# Mutating a minibinder against the Tir chaperone CesT

The target was the Tir chaperone protein (CesT) from Alienimonas.

Target sequence: MDASQRAEMYVDSLEEEGYRAEIDDDGDVFFRHEGGTYIITVEEDEEFFRLIFANFWSLDDLPEKAQAVRVAHDVTRAVKAAKVFRVKDNMWCTVEAFHDPPENFKSVLLRSIRAIQAAVARFAEEMRKD

Starting binder: GEIDVLEELEKLDDDDLELFIDLAEVIAEEAEKQDPHKVFSFFIKSLSEFVDDPETREVFKKVLEYLKDNPEELKKVLDEMEELREERRQ

Predicted complex (target, then binder):
Amino acid sequence: MDASQRAEMYVDSLEEEGYRAEIDDDGDVFFRHEGGTYIITVEEDEEFFRLIFANFWSLDDLPEKAQAVRVAHDVTRAVKAAKVFRVKDNMWCTVEAFHDPPENFKSVLLRSIRAIQAAVARFAEEMRKD
Amino acid sequence: GEIDVLEELEKLDDDDLELFIDLAEVIAEEAEKQDPHKVFSFFIKSLSEFVDDPETREVFKKVLEYLKDNPEELKKVLDEMEELREERRQ
């Protein structure tokens, strides 16, 4: 499958699950869910699947950035499948996996979204602890 | 006091090295916006909030104290941490 065909495959699979997905100017797929923006990147390696919840938490100052780095580290170690990390002044969460054949991502699409949601919820919970 | 920064960094396991790289990136970005001495001092004073293990805390402290006194070395130390991470991933 070429990149355009893979992008359409991602859109179709998301729409089957009830999400409204679009292909952006970079050729990646995005959808919105409960106020958040999620991205499936279209990678050169067709077996590589990456789902991102981008900018799920804004960072204000030095103490918050330091806290967020520690909490992201702890959450990533504690949860299944998801990785939480800082991108500049925001936090991101991703699930990444290889699938052979590439279409097999469909079997874990909903679980991947739920894993991100669980990690983000855990991050928020830990950030509220003083 | 003189320390061998690479020797200290090599004491860190993979998880602690990842944490230190992430903290150092915050330091580098914040040091461009405010007084670097204050940024380093904040992290040194706050280490017990980020790291539970006393040996890991001591490694972070030694490297951060060195960088506080030698802030021009921050980029070099970041590069060394990233090189160590890359070696371990192979």

All structures and outcomes here were computed, and none was confirmed by experiment.

## 1. D22N + A31V

With D22N + A31V, the binder was predicted to engage the target better, and this mutant became the reference. Binder residue 22, on helix 2, lost its charge but still only grazed target Val69, while residue 31 made no lasting contact as alanine or valine. The contacts did not explain the gain, and neither mutation could be credited alone.

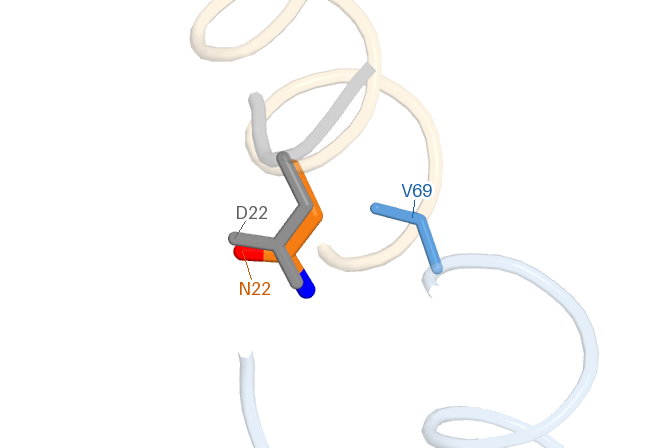
D22N beside target Val69, with the old side chain gray, the new one orange and target residues blue. These views use one predicted model apiece and draw its polar contacts as dashes; the text follows the consensus of the predictions, so the two can differ.

## 2. D15S

Carrying D15S, the binder was about level with the reference in predicted binding. Asp15, on helix 2, had formed a salt bridge with target Arg77 and a backbone hydrogen bond to His73. Serine gave up the arginine but still hydrogen-bonded to the histidine, suggesting that the salt bridge was dispensable. The reference stood.

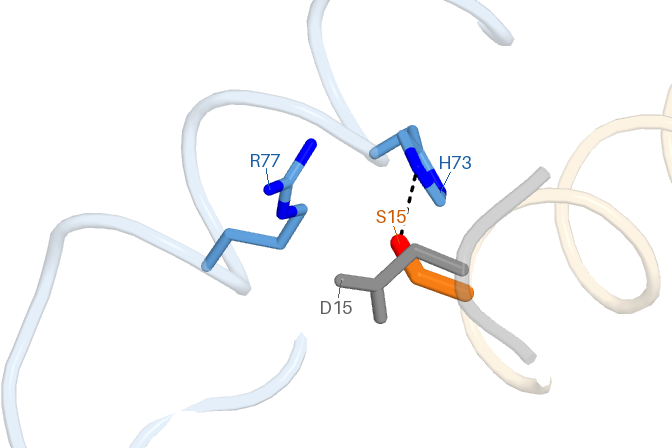
D15S with target His73 and Arg77.

## 3. L19D + E49A

L19D + E49A pushed predicted binding sharply down. The binder's Leu19 had rested against target Arg70 and His73, whereas Glu49, on helix 3, only brushed Arg70. The mutant could not be placed reliably on the target. Trading a nonpolar contact for a short carboxylate seemed the likelier cause, though the mutations were not separated.

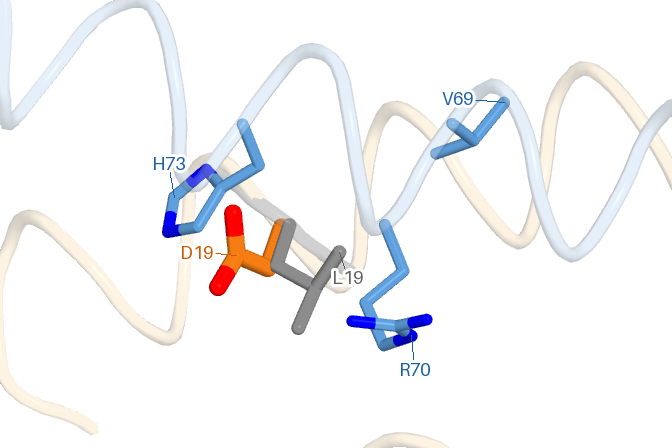
L19D overlaid on the reference pose, with target Val69, Arg70 and His73.

## 4. F42Y

With F42Y, modelled engagement was essentially preserved, and the reference was kept. The binder's Phe42, on helix 3, had covered target Leu62, Pro63 and Ala66. Tyrosine lost the alanine but held the leucine and proline, so this nonpolar patch apparently tolerated a hydroxyl on the ring.

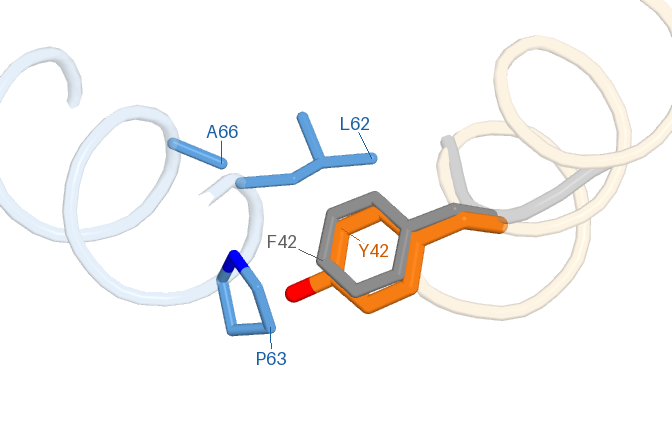
F42Y with target Leu62, Pro63 and Ala66.

## 5. D15Y

The D15Y mutant roughly matched the reference in predicted binding and did not replace it. Tyrosine kept the backbone hydrogen bond to target His73, lay against His73 and Arg77, and hydrogen-bonded to Asp74. These contacts may have offset the lost salt bridge, but since serine did as well, the position was probably just permissive.

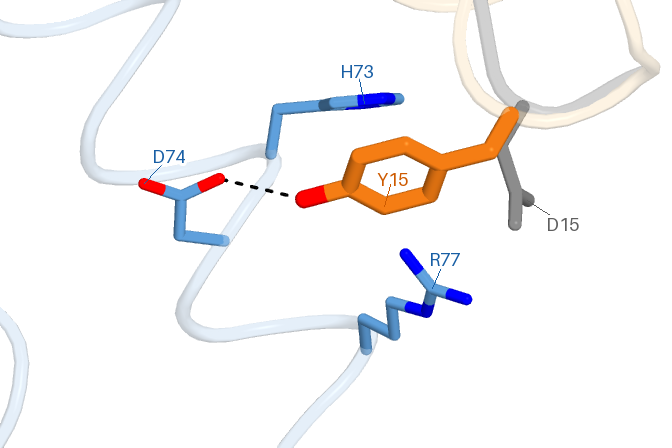
D15Y with target His73, Asp74 and Arg77.

## 6. F42L

F42L drove computed binding far below the reference. Leucine reached target Leu62 but neither Pro63 nor Ala66, and new contacts from the binder's Leu19 and Asn22 to target Val69 did not compensate. Both phenylalanine and tyrosine had reached the proline, which suggested that a broad aromatic face mattered more than hydrophobicity alone.

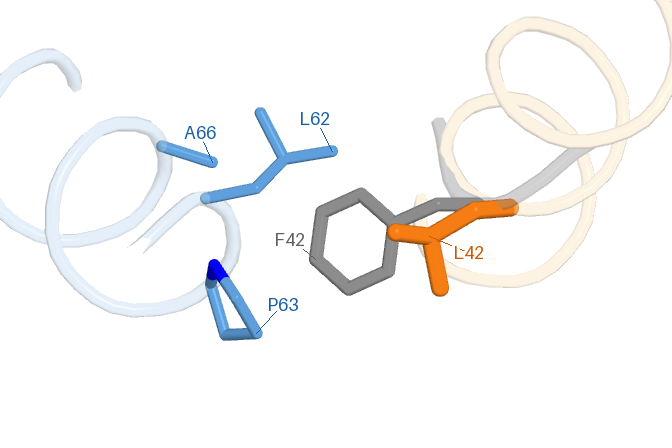
F42L with target Leu62, Pro63 and Ala66.

## 7. E25P

With E25P, predicted engagement was severely impaired. Binder residue 25 only skimmed target Arg86 before and after, but Val39, on binder helix 3, lost touch with target Leu62. Proline lacks the amide hydrogen that a helix needs, so it plausibly distorted helix 2 and disturbed the neighboring helix.

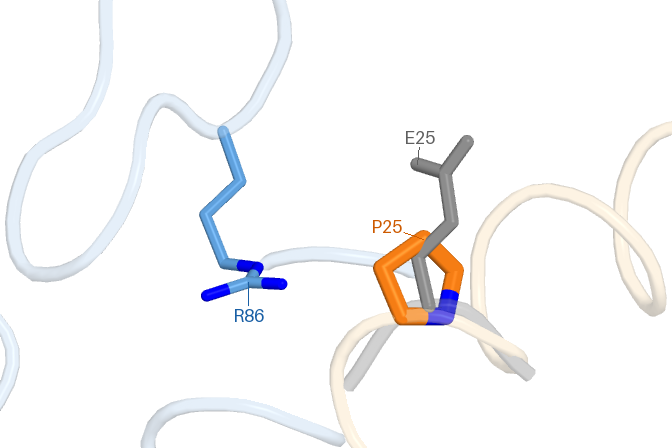
E25P with target Arg86.

## 8. L19N + E49W

Carrying L19N + E49W, the binder was expected to bind far more weakly, and no dependable docking emerged. Again a small polar residue replaced the leucine that met target Arg70 and His73. That pointed to binder Leu19, although the marginal Glu49 had also changed both times and could not be cleared.

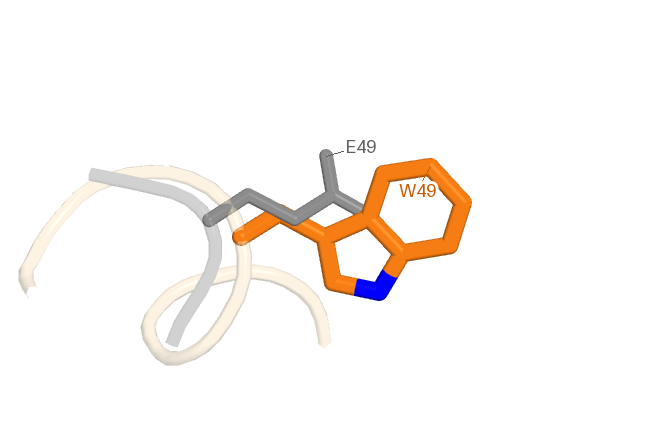
E49W overlaid on the reference pose, with no target residue near enough to draw.

## 9. V39L + F50Y

V39L + F50Y lowered predicted binding steeply. On binder helix 3, Leu39 still met target Leu62, and Tyr50 still met Ala66 and Arg70, but Phe42 slipped off Ala66. Extra bulk may have shifted the helix. However, F42Y had lost the same contact harmlessly, so the contacts left the size of the drop unexplained.

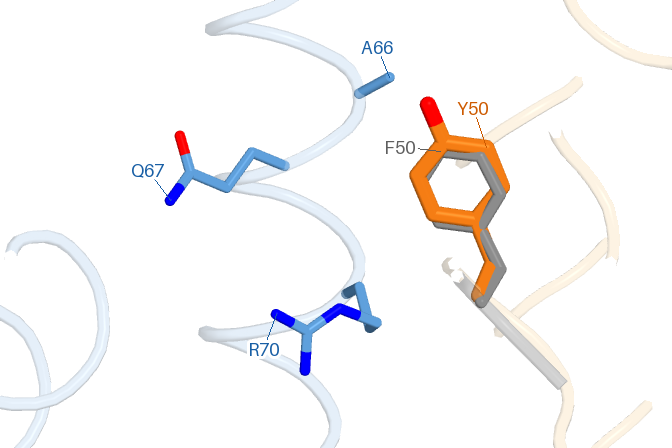
F50Y with target Ala66, Gln67 and Arg70.

## 10. L23D + F50M

With L23D + F50M, modelled engagement was badly impaired and the binder's position became uncertain. Its Leu23 had touched target Val69, and its Phe50 had touched Ala66 and Arg70. Aspartate is a poor partner for valine, and methionine lacks a flat ring, so either change might have been responsible.

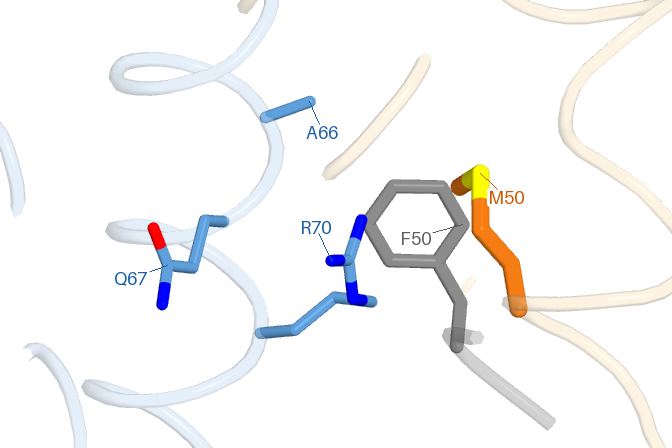
F50M with target Ala66, Gln67 and Arg70.

## 11. E49M + F50R

The E49M + F50R mutant fell far behind the reference in predicted binding, without a trustworthy placement. Both original binder residues had met target Arg70, Glu49 only faintly. Removing an acid and adding a base beside that arginine could have made the site repulsive.

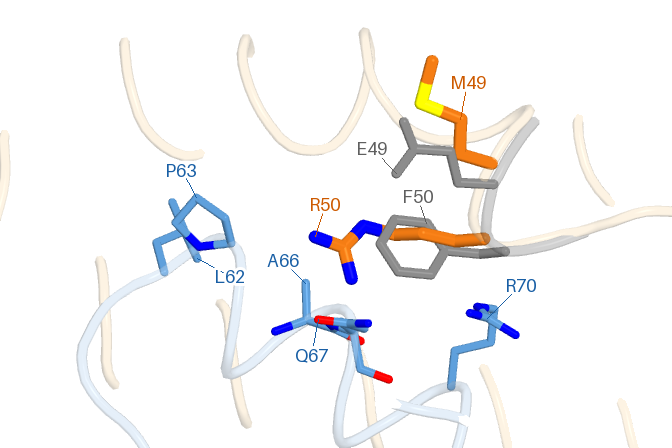
E49M + F50R overlaid on the reference pose, with target Ala66, Gln67 and Arg70 among the residues drawn.

## 12. V26I + F42V

V26I + F42V sent predicted binding sharply downward and left no convincing complex. Binder Val26 had sat against target Lys65 and Arg86, and Phe42 over Leu62, Pro63 and Ala66. Given the result with F42L, losing the ring might have sufficed, leaving the effect of isoleucine unknown.

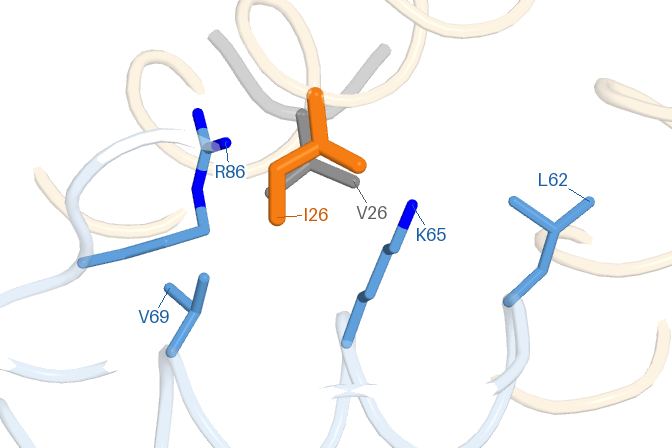
V26I with target Leu62, Lys65, Val69 and Arg86.

## 13. F50H

With F50H, predicted engagement was enhanced, and this mutant became the new reference. Histidine gave up phenylalanine's contact with target Ala66, stayed against Arg70 and added a hydrogen bond to it. A compact ring whose nitrogen can accept a hydrogen bond probably suited the arginine better than a purely nonpolar one.

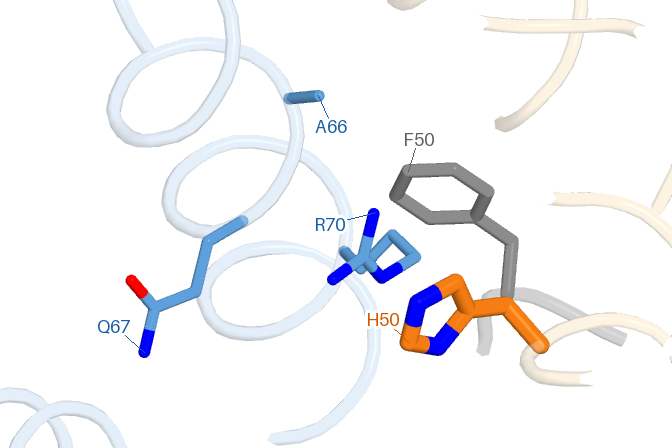
F50H with target Ala66, Gln67 and Arg70.

## 14. V26F

Carrying V26F, the binder was predicted to bind much more poorly than the new reference, and its docking was unresolved. Valine had fitted against target Lys65 and Arg86, and a phenyl ring was probably too large for that space.

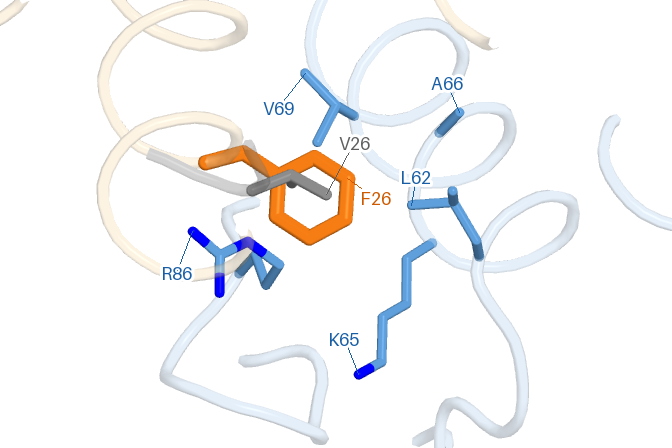
V26F with target Lys65, Val69 and Arg86 among the residues drawn.

## 15. F43M

F43M left computed binding about where it was, so the reference stayed. Phenylalanine had touched target Leu62 and Ala66, whereas methionine kept only Ala66. Binder Glu18 and Phe42 lost target His73 and Ala66, respectively, while binder Leu19 gained target Val69 and binder Ser46 hydrogen-bonded to target Arg70. The losses and gains seemed to balance.

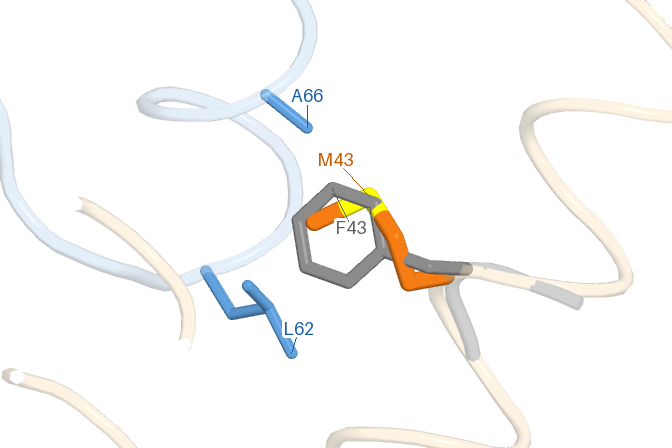
F43M with target Leu62 and Ala66.

## 16. N22E + E25L

With N22E + E25L, modelled engagement was impaired. Binder Glu22 and Leu19 settled against target Val69, and Leu25 still only grazed Arg86. Meanwhile, binder Glu18 left target His73, and binder His50 lost its hydrogen bond to target Arg70. That bond, or a charge beside the valine, may have accounted for the decline.

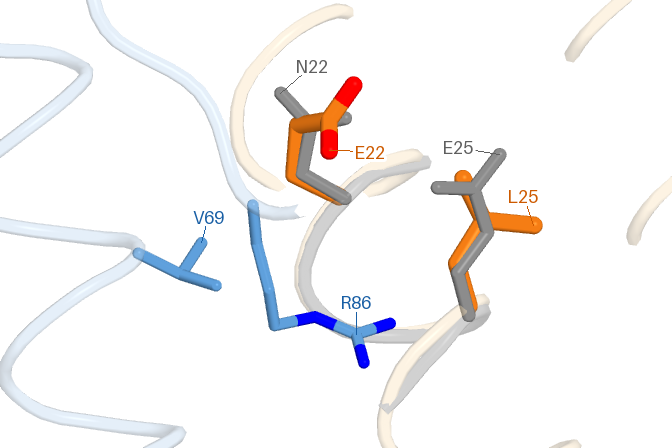
N22E + E25L with target Val69 and Arg86.

## 17. K33S

The K33S mutant was much weaker than the reference in predicted binding. The binder's Lys33, on helix 2, lay near the like-charged target Lys65 but formed a salt bridge with Asp89. Serine made no stable contact, and binder Leu19 and His50 both lost target Arg70, with His50 moving against Ala66. The bridge apparently outweighed the repulsion and helped orient the binder.

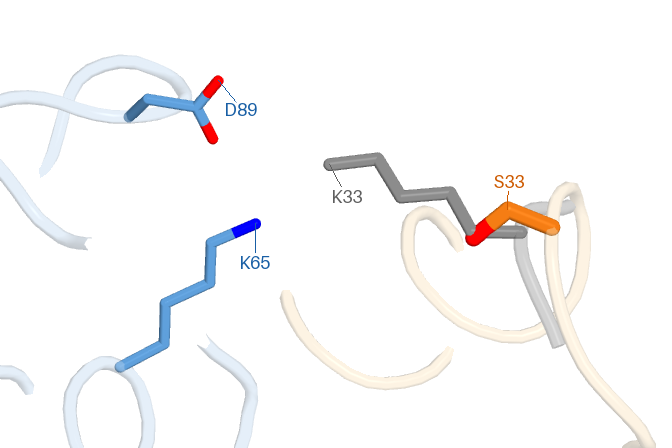
K33S with target Lys65 and Asp89.

## 18. N22V

N22V pushed predicted binding far down. Valine pressed against target Val69, which asparagine had only brushed, and binder Val26 now met it too. The added contacts did not explain the loss, though a beta-branched side chain may have sat awkwardly in this part of helix 2.

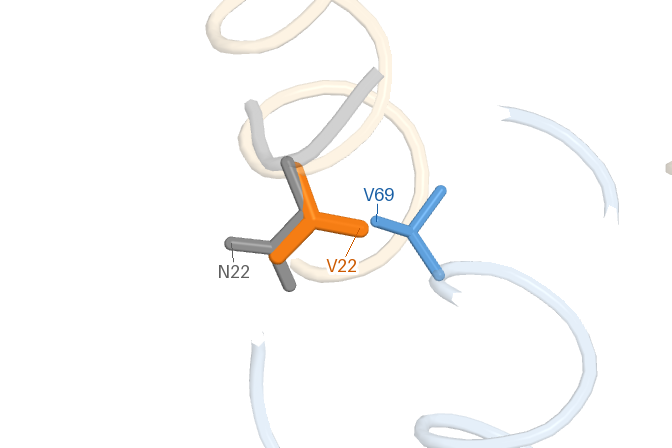
N22V with target Val69.

## 19. N22L

With N22L, predicted engagement was roughly preserved, and the reference held. Leucine also leaned on target Val69, so valine's penalty probably came from its shape and not its hydrophobicity. Closer contact here brought no evident benefit.

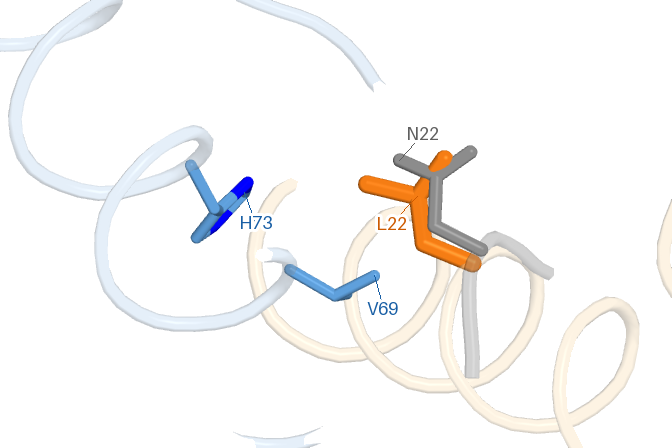
N22L with target Val69 and His73.

## What the predictions favor

The best design carried D22N + A31V + F50H. It was predicted to bind better than the starting binder, with a confidently modelled interface.

Final binder: GEIDVLEELEKLDDDDLELFINLAEVIAEEVEKQDPHKVFSFFIKSLSEHVDDPETREVFKKVLEYLKDNPEELKKVLDEMEELREERRQ

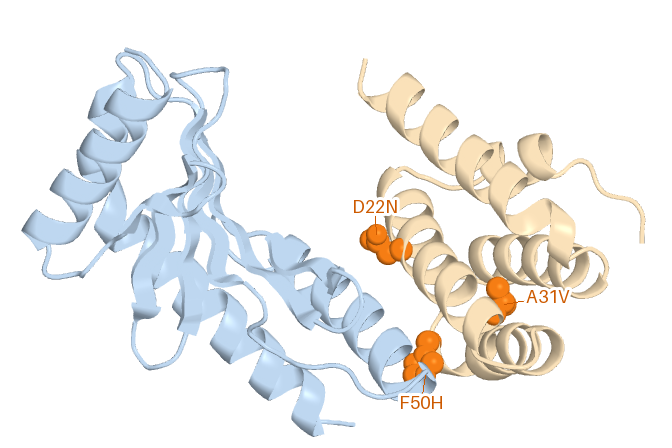
The final complex, with the target pale blue, the binder pale orange and the changed side chains as orange spheres.

The predictions favored binder helices 2 and 3 lying across the target's helical surface from Leu62 to Arg77. The nonpolar patch of Leu62, Pro63 and Ala66 called for an aromatic ring at binder position 42, flanked by Val39 and by phenylalanine or methionine at 43. Binder Leu19 and Leu23 covered target Val69, Arg70 and His73, and looked worth keeping nonpolar, although both were changed only in double mutants.

Around this patch, the models preferred histidine at binder position 50 for target Arg70, a small residue like valine at 26, and lysine at 33 for target Asp89. Binder Glu29 and Glu30 paired with target Arg86 and Lys65, respectively, but were never varied. Binder position 15 accepted aspartate, serine or tyrosine, and 22 accepted asparagine or leucine.

The changes to avoid, on these predictions, were proline within helix 2, valine at 22, a bulky ring at 26, loss of the charge at 33 and loss of the ring at 42.